Biochemist: The target is an Actinomycetes protein N-acetyltransferase of the RimJ/RimL family: MSSEAVLRVVEPLRTERLVLRTLTPDDLDDVFAYAGRDDVIRYLPWPKRNRDEVAEHLARRLNTTLAADGDVIVLGIELPPSADDPSGRPRIIGDMTLVLSSVEHRQATIGWVLNPAYESKGYATEAASRVLTLAFDDLGSHRVVAELDPRNTASAALCARLGMRLEAHFVHSEIFKGEWGDLAVYAILDVEWNARNALDG

The starting design is a 79-residue minibinder: MEELRAYILYRLAMIRYFISLNTSDPRAEEIWRKAFEVAKTATLEELEAARDFIRGNSMPDFVNPETLQKLYDILARGR

Modelled complex:
Amino acid sequence: MSSEAVLRVVEPLRTERLVLRTLTPDDLDDVFAYAGRDDVIRYLPWPKRNRDEVAEHLARRLNTTLAADGDVIVLGIELPPSADDPSGRPRIIGDMTLVLSSVEHRQATIGWVLNPAYESKGYATEAASRVLTLAFDDLGSHRVVAELDPRNTASAALCARLGMRLEAHFVHSEIFKGEWGDLAVYAILDVEWNARNALDG
Amino acid sequence: MEELRAYILYRLAMIRYFISLNTSDPRAEEIWRKAFEVAKTATLEELEAARDFIRGNSMPDFVNPETLQKLYDILARGR
Repeated sequence: MSSEAVLRVVEPLRTERLVLRTLTPDDLDDVFAYAGRDDVIRYLPWPKRNRDEVAEHLARRLNTTLAADGDVIVLGIELPPSADDPSGRPRIIGDMTLVLSSVEHRQATIGWVLNPAYESKGYATEAASRVLTLAFDDLGSHRVVAELDPRNTASAALCARLGMRLEAHFVHSEIFKGEWGDLAVYAILDVEWNARNALDG
Repeated sequence: MEELRAYILYRLAMIRYFISLNTSDPRAEEIWRKAFEVAKTATLEELEAARDFIRGNSMPDFVNPETLQKLYDILARGR
């Protein structure tokens, strides 16, 4: 049955300042501007990609459906014309990842990447908040997790701003890109997200 | 045992996510699918060995079909 725990995201998701939408090959220049940088990929689970490799990945990023364990969608973070971008055109400034980590246990996992030129403006928090709403309200998640290397202090701070609880810190849990790395696990439950939104609302 | 199975299935879901981000090699997804299926009925001994193998590797390593094949072999050794 293809309908159980199915979420299909074909329409753009909107926030105060952002549009979250499927990336397309036309987004290559904007995506390469951050995906091709050493500092951006430092704590990501892949090597730096050249332009052709980024184009290849964009061509494969058409999935819009979460139905089974391990399904993933990637949403580009589009900034419409704004004072923060001198180009005056819409721009992809990063991307959000939502993984259906367990249908049975109603678990999801989120990830994000932001173009450093657009940091410190609340964009990542705004985008991640929208994806948490998608996970809890539309996917029906009970618990959402973010896994990260705690040396990525910007991402750890983002988890804190989202109200995610640091549940675990594993010291030297793996060798990552030639160095011993730690793993931090942040999580938030649907009841905690709902309580947080009730106070804001 | 059910808690360990849930953990192994969760790690496999995360491996699939890493595969989808990092490779178009059809062998990786094929091996993953077989590993995920056998994990649903793996014995306690197989689950414990898989947990130890996963801990001995970095999550990105499982994008490599050779590493992923070893995980499958552990989970399916009685079949």

How does it sit?

Structural biologist: Mainly through its first helix, which crosses the target's strands and neighboring loops. All structures and outcomes here are computed predictions, untested by experiment.

Biochemist: Each design modifies the best binder so far, the parent. Binder Y10 touches target S101 and hydrogen-bonds to E147; L21 touches target W46, its backbone bonding to R49 and H57. Are Y to F at position 10 and L to A at 21 beneficial?

Structural biologist: No, they are predicted to be detrimental. F10 meets target S101 and V145 but cannot bond to E147, while A21 makes only backbone bonds, to H57 and R60. The lost hydroxyl or leucine packing could be responsible.

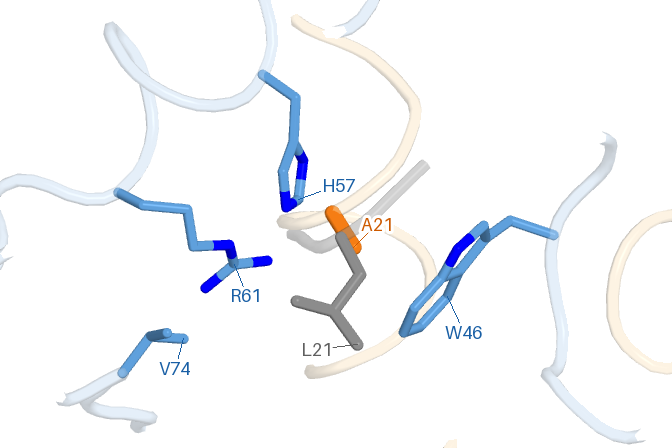
L to A at 21 (old side chain gray, new orange), with target W46, H57, R61 and V74 (blue). Here and below, any dashes link polar atoms that lie close in one sampled model; some don't hold up in repeat predictions, and the text doesn't count them.

Biochemist: Y17 rests on target V72, T97 and V99; S20 grazes V72, and N57 grazes E174. How do you rate Y to F at position 17, S to D at 20 and N to H at 57?

Structural biologist: Strongly negative for predicted affinity. No reliable pose emerges, so contacts cannot explain it.

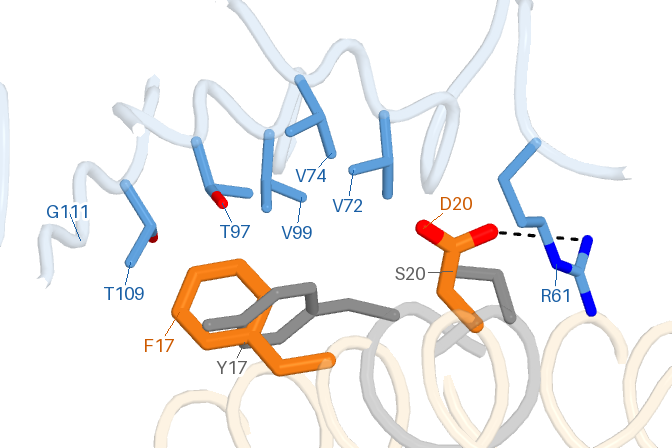
Y to F at 17 and S to D at 20, near target V72, T97 and V99.

Biochemist: R16 salt-bridges to target D71, touches G70 and hydrogen-bonds to D69's backbone; F18 touches target P45. Is binding lost with R to H at position 16 and F to Y at 18?

Structural biologist: Yes, predicted binding declines sharply, and placement is uncertain. Histidine may be too short and too weakly charged to replace arginine.

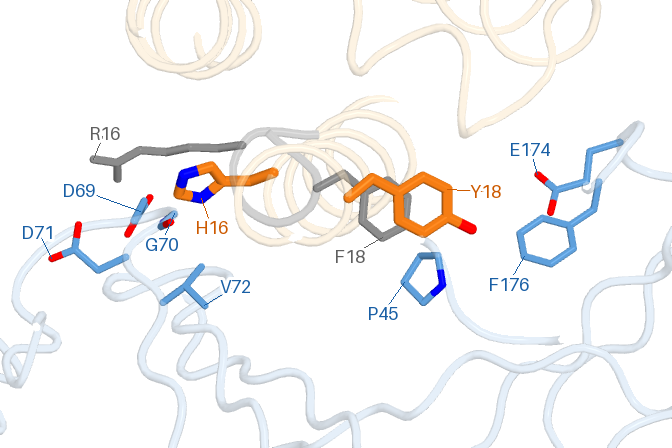
R to H at 16 and F to Y at 18, near target P45, D69 and D71.

Biochemist: R11 salt-bridges to target E147, Y10's partner. Do Y to E at position 10, R to N at 11 and F to Y at 18, beside target P45, improve on the parent's affinity?

Structural biologist: No, expected affinity is far poorer, with no dependable pose. Adding an acid and removing a positive charge near E147 plausibly causes repulsion.

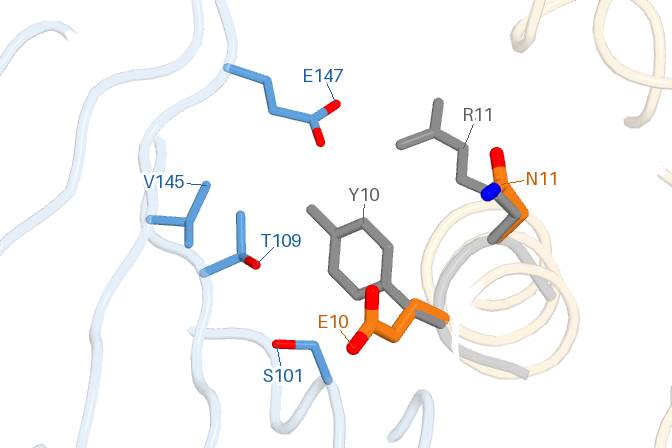
Y to E at 10 and R to N at 11, overlaid on the parent's pose near target E147.

Biochemist: Are Y to L at position 10 and R to I at 16, replacing partners of target E147 and D71, beneficial?

Structural biologist: No, they are modelled as highly detrimental. The pose is unresolved, but neither hydrocarbon side chain could bond to those acids.

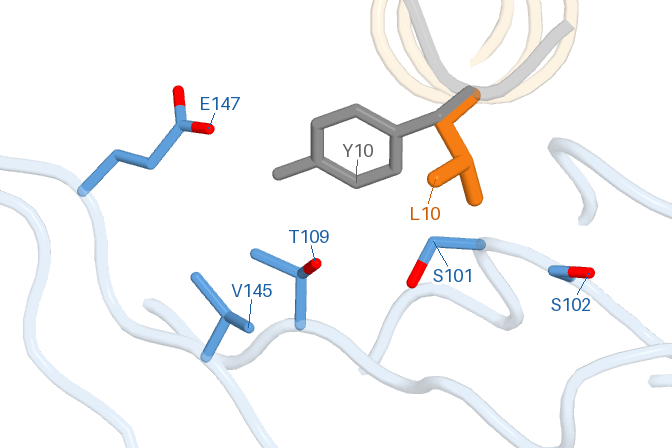
Y to L at 10, overlaid on the parent's pose near target S101 and E147.

Biochemist: R11 pairs with target E147, and A13 nestles against target D69 and S101. Rate R to L at position 11 with A to G at 13.

Structural biologist: Very negative in the prediction, without a trustworthy pose. Leucine cannot form the salt bridge, and glycine may loosen the helix.

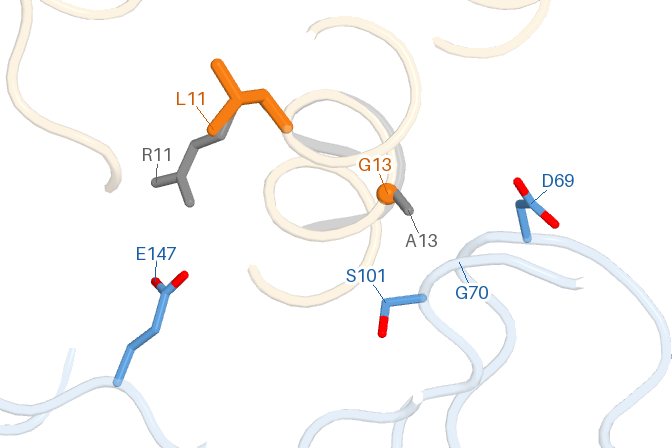
R to L at 11 and A to G at 13, overlaid on the parent's pose near target D69, S101 and E147.

Biochemist: Is binding lost with Y to H at position 10 and R to Y at 16, which face target E147 and D71?

Structural biologist: Yes, computed binding falls steeply. Placement is unclear, though losing arginine's charge may contribute.

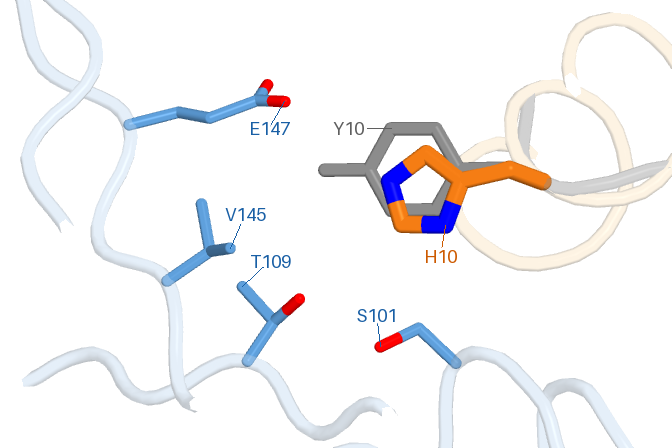
Y to H at 10, overlaid on the parent's pose near target S101 and E147.

Biochemist: R16 and F36 both contact target D69, while T23 skims target H57 and R60. Do R to K at position 16, T to N at 23 and F to M at 36 improve affinity?

Structural biologist: No, predicted affinity is much poorer. N23 still skims R60, and M36 touches D69. K16 keeps G70 and D71 but loses the bond to D69's backbone, suggesting that charge alone is insufficient.

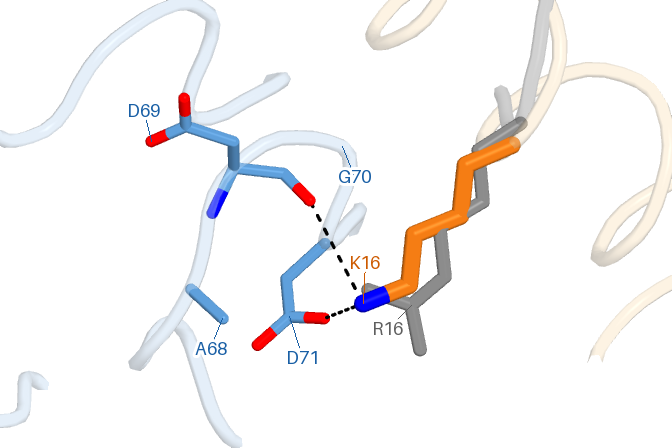
R to K at 16, near target D69, G70 and D71.

Biochemist: Y10 bonds to target E147; S24 leans on target R60, which T23 brushes. Are Y to I at position 10, T to Q at 23 and S to D at 24 beneficial?

Structural biologist: No, they are predicted to be very detrimental, with no settled pose. Losing tyrosine's hydrogen bond is one possible cause.

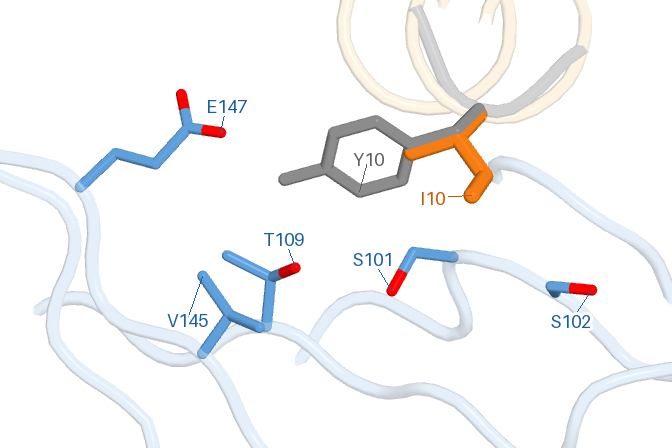
Y to I at 10, overlaid on the parent's pose near target S101 and E147.

Biochemist: Rate R to A at position 16 and S to N at 24, replacing residues that contact target D69 through D71, and R60, respectively.

Structural biologist: Strongly negative for modelled affinity. The geometry is uncertain, but alanine offers none of arginine's polar bonds.

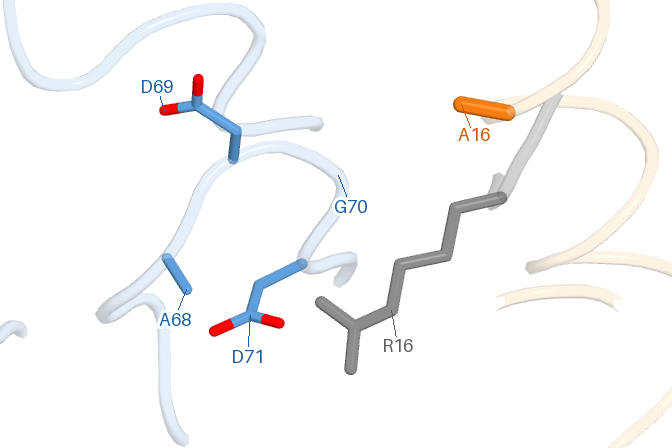
R to A at 16, near target D69, G70 and D71.

Biochemist: A6 and R55 hardly reach target H105 and S173, respectively; F36 lies against target D69. Is binding lost with A to I at position 6, F to H at 36 and R to K at 55?

Structural biologist: No, predicted binding improves, and this becomes the parent. I6 settles against H105 and L21 gains target R61, while H36 and K55 only graze D69 and S173. Added packing may help, but no substitution is isolated.

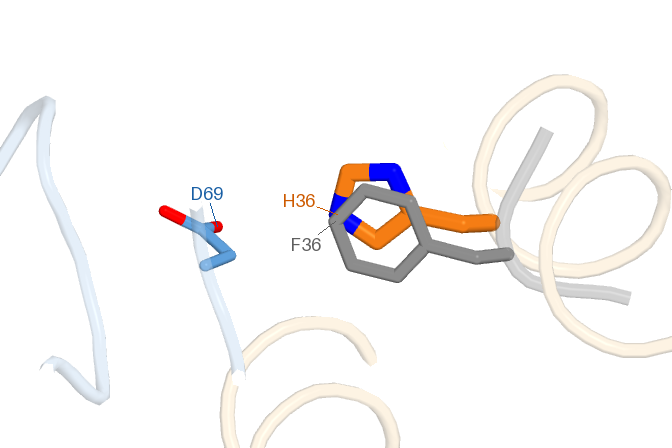
F to H at 36, near target D69.

Biochemist: I6 now contacts target H105, and S24 only brushes target R60. Do I to N at position 6 and S to D at 24 improve on this parent's affinity?

Structural biologist: Yes, expected affinity is better, and both carry forward. N6 scarcely reaches H105, but D24 salt-bridges to R60 and H36 rests against target D69. The new charge pair probably outweighs the lost packing.

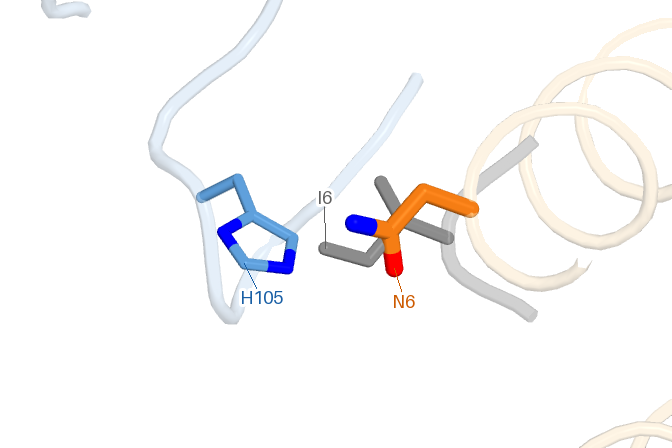
I to N at 6, near target H105.

Biochemist: A13 sits against target D69 and S101, and R16 holds target D69 through D71. Are A to M at position 13 and R to N at 16 beneficial?

Structural biologist: No, they are computed to be severely detrimental, leaving no credible pose. Methionine may crowd the site, and asparagine lacks arginine's reach and charge.

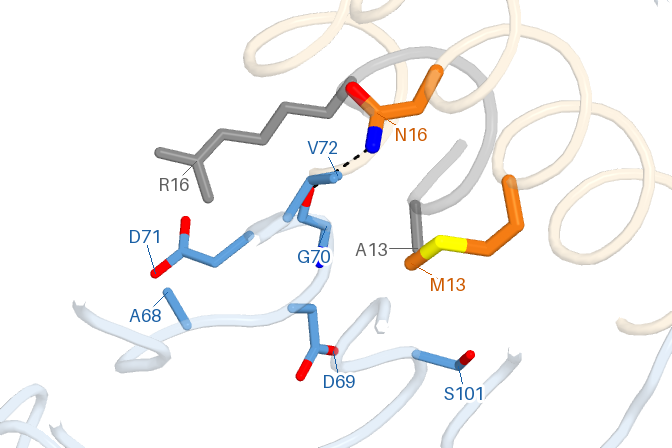
A to M at 13 and R to N at 16, near target D69, D71 and S101.

Biochemist: L21 now touches target R61, V72 and V74, its backbone bonding to H57; T23 grazes target R60. Rate L to A at position 21 with T to R at 23.

Structural biologist: Very negative for predicted affinity. A21 shifts to target W46 and R49, and R23 pairs with target E56, but the bonds from binder N22 to R49 and D24 to R60 disappear. Leucine may anchor this stretch.

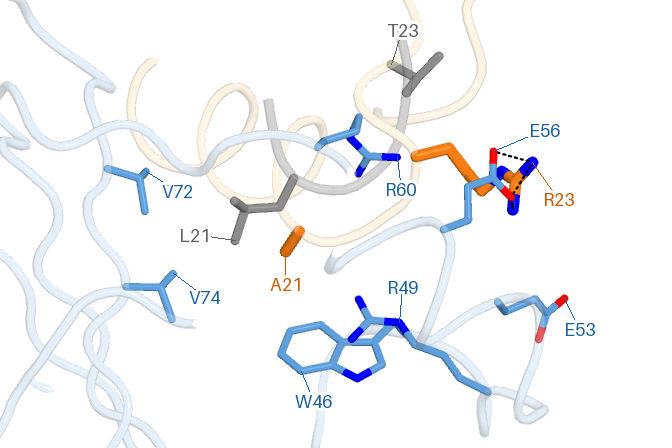
L to A at 21 and T to R at 23, near target W46, R49, E56 and R60.

Biochemist: Y10 contacts target S101 and E147, T23 skims target R60, and binder P60 meets target P45. Is binding lost with Y to M at position 10, T to D at 23 and P to Y at 60?

Structural biologist: Yes, modelled binding drops greatly. Without a reliable pose the cause is unclear, although tyrosine's hydroxyl at 10 is again missing.

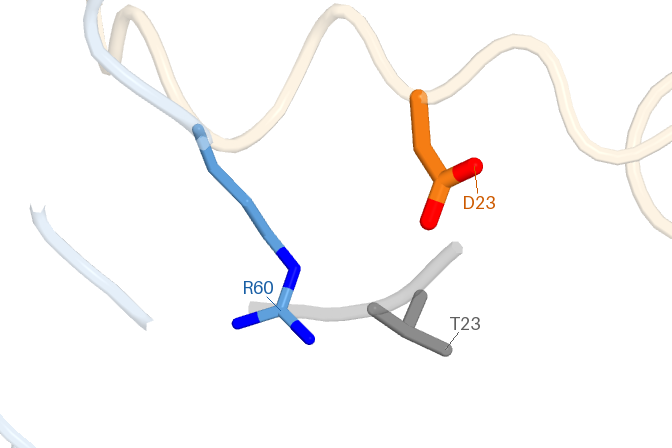
T to D at 23, overlaid on the parent's pose near target R60.

Biochemist: S20 brushes target R60 and V72, H36 hydrogen-bonds to target D69, and N57 grazes target E174. Do S to K at position 20, H to F at 36 and N to H at 57 improve affinity?

Structural biologist: No, predicted affinity is about equal, so the parent stays. K20 salt-bridges to target D71 and touches V72, F36 meets D69 without the hydrogen bond, and binder H57 remains peripheral. Gain and loss may cancel.

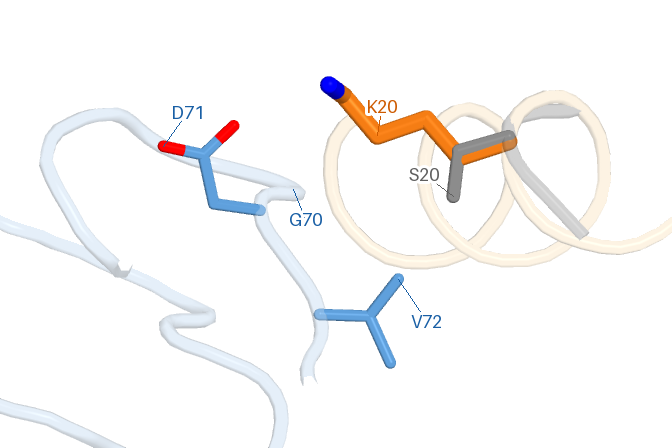
S to K at 20, near target G70, D71 and V72.

Biochemist: With Y10 bonded to target E147 and T23 skimming target R60, are Y to L at position 10 and T to V at 23 beneficial?

Structural biologist: No, they are predicted to be highly detrimental. L10 touches target S101 and Q107 but not E147, and V23 makes only glancing contacts. N22's backbone gains a bond to R60, yet A13 leaves target D69 and L21 leaves target R61 and V72, suggesting that the helix shifts.

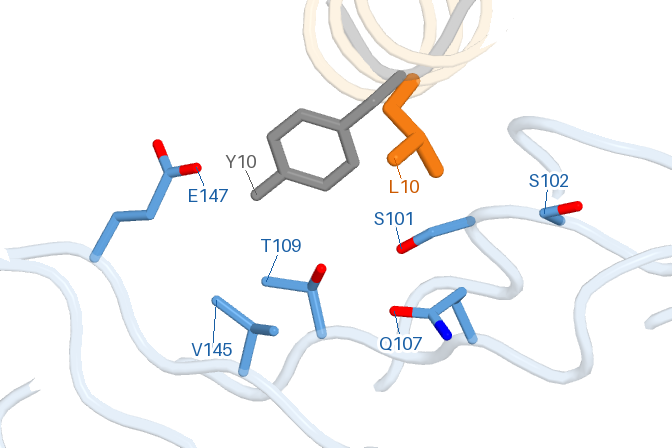
Y to L at 10, near target S101, Q107 and E147.

Biochemist: Which design is best overall?

Structural biologist: The one carrying A to N at position 6, S to D at 24, F to H at 36 and R to K at 55, confidently placed and predicted to bind far better than the start: MEELRNYILYRLAMIRYFISLNTDDPRAEEIWRKAHEVAKTATLEELEAARDFIKGNSMPDFVNPETLQKLYDILARGR

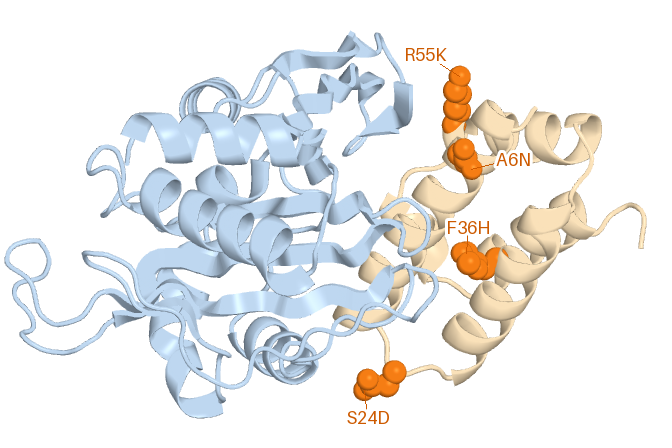
The final complex, target pale blue and binder pale orange, with side chains differing from the start as orange spheres.

Biochemist: What does this target want from a binder?

Structural biologist: The predictions favor polar partners for its acids: binder Y10 and R11 for E147, and R16 for D71 and the D69 backbone. They favor a small A13, with larger hydrophobic or aromatic side chains nearby: M14 on target T109, Y17 on target V72, T97 and V99, L21 on target R61, V72 and V74, and F18 and P60 on target P45. Binder N22, D24 and H36 add polar bonds to target R49, R60 and D69, respectively.

They disfavor replacing Y10 or R16, even conservatively, removing R11's charge or shrinking L21. Every design combines substitutions, however, so each position's importance remains an inference.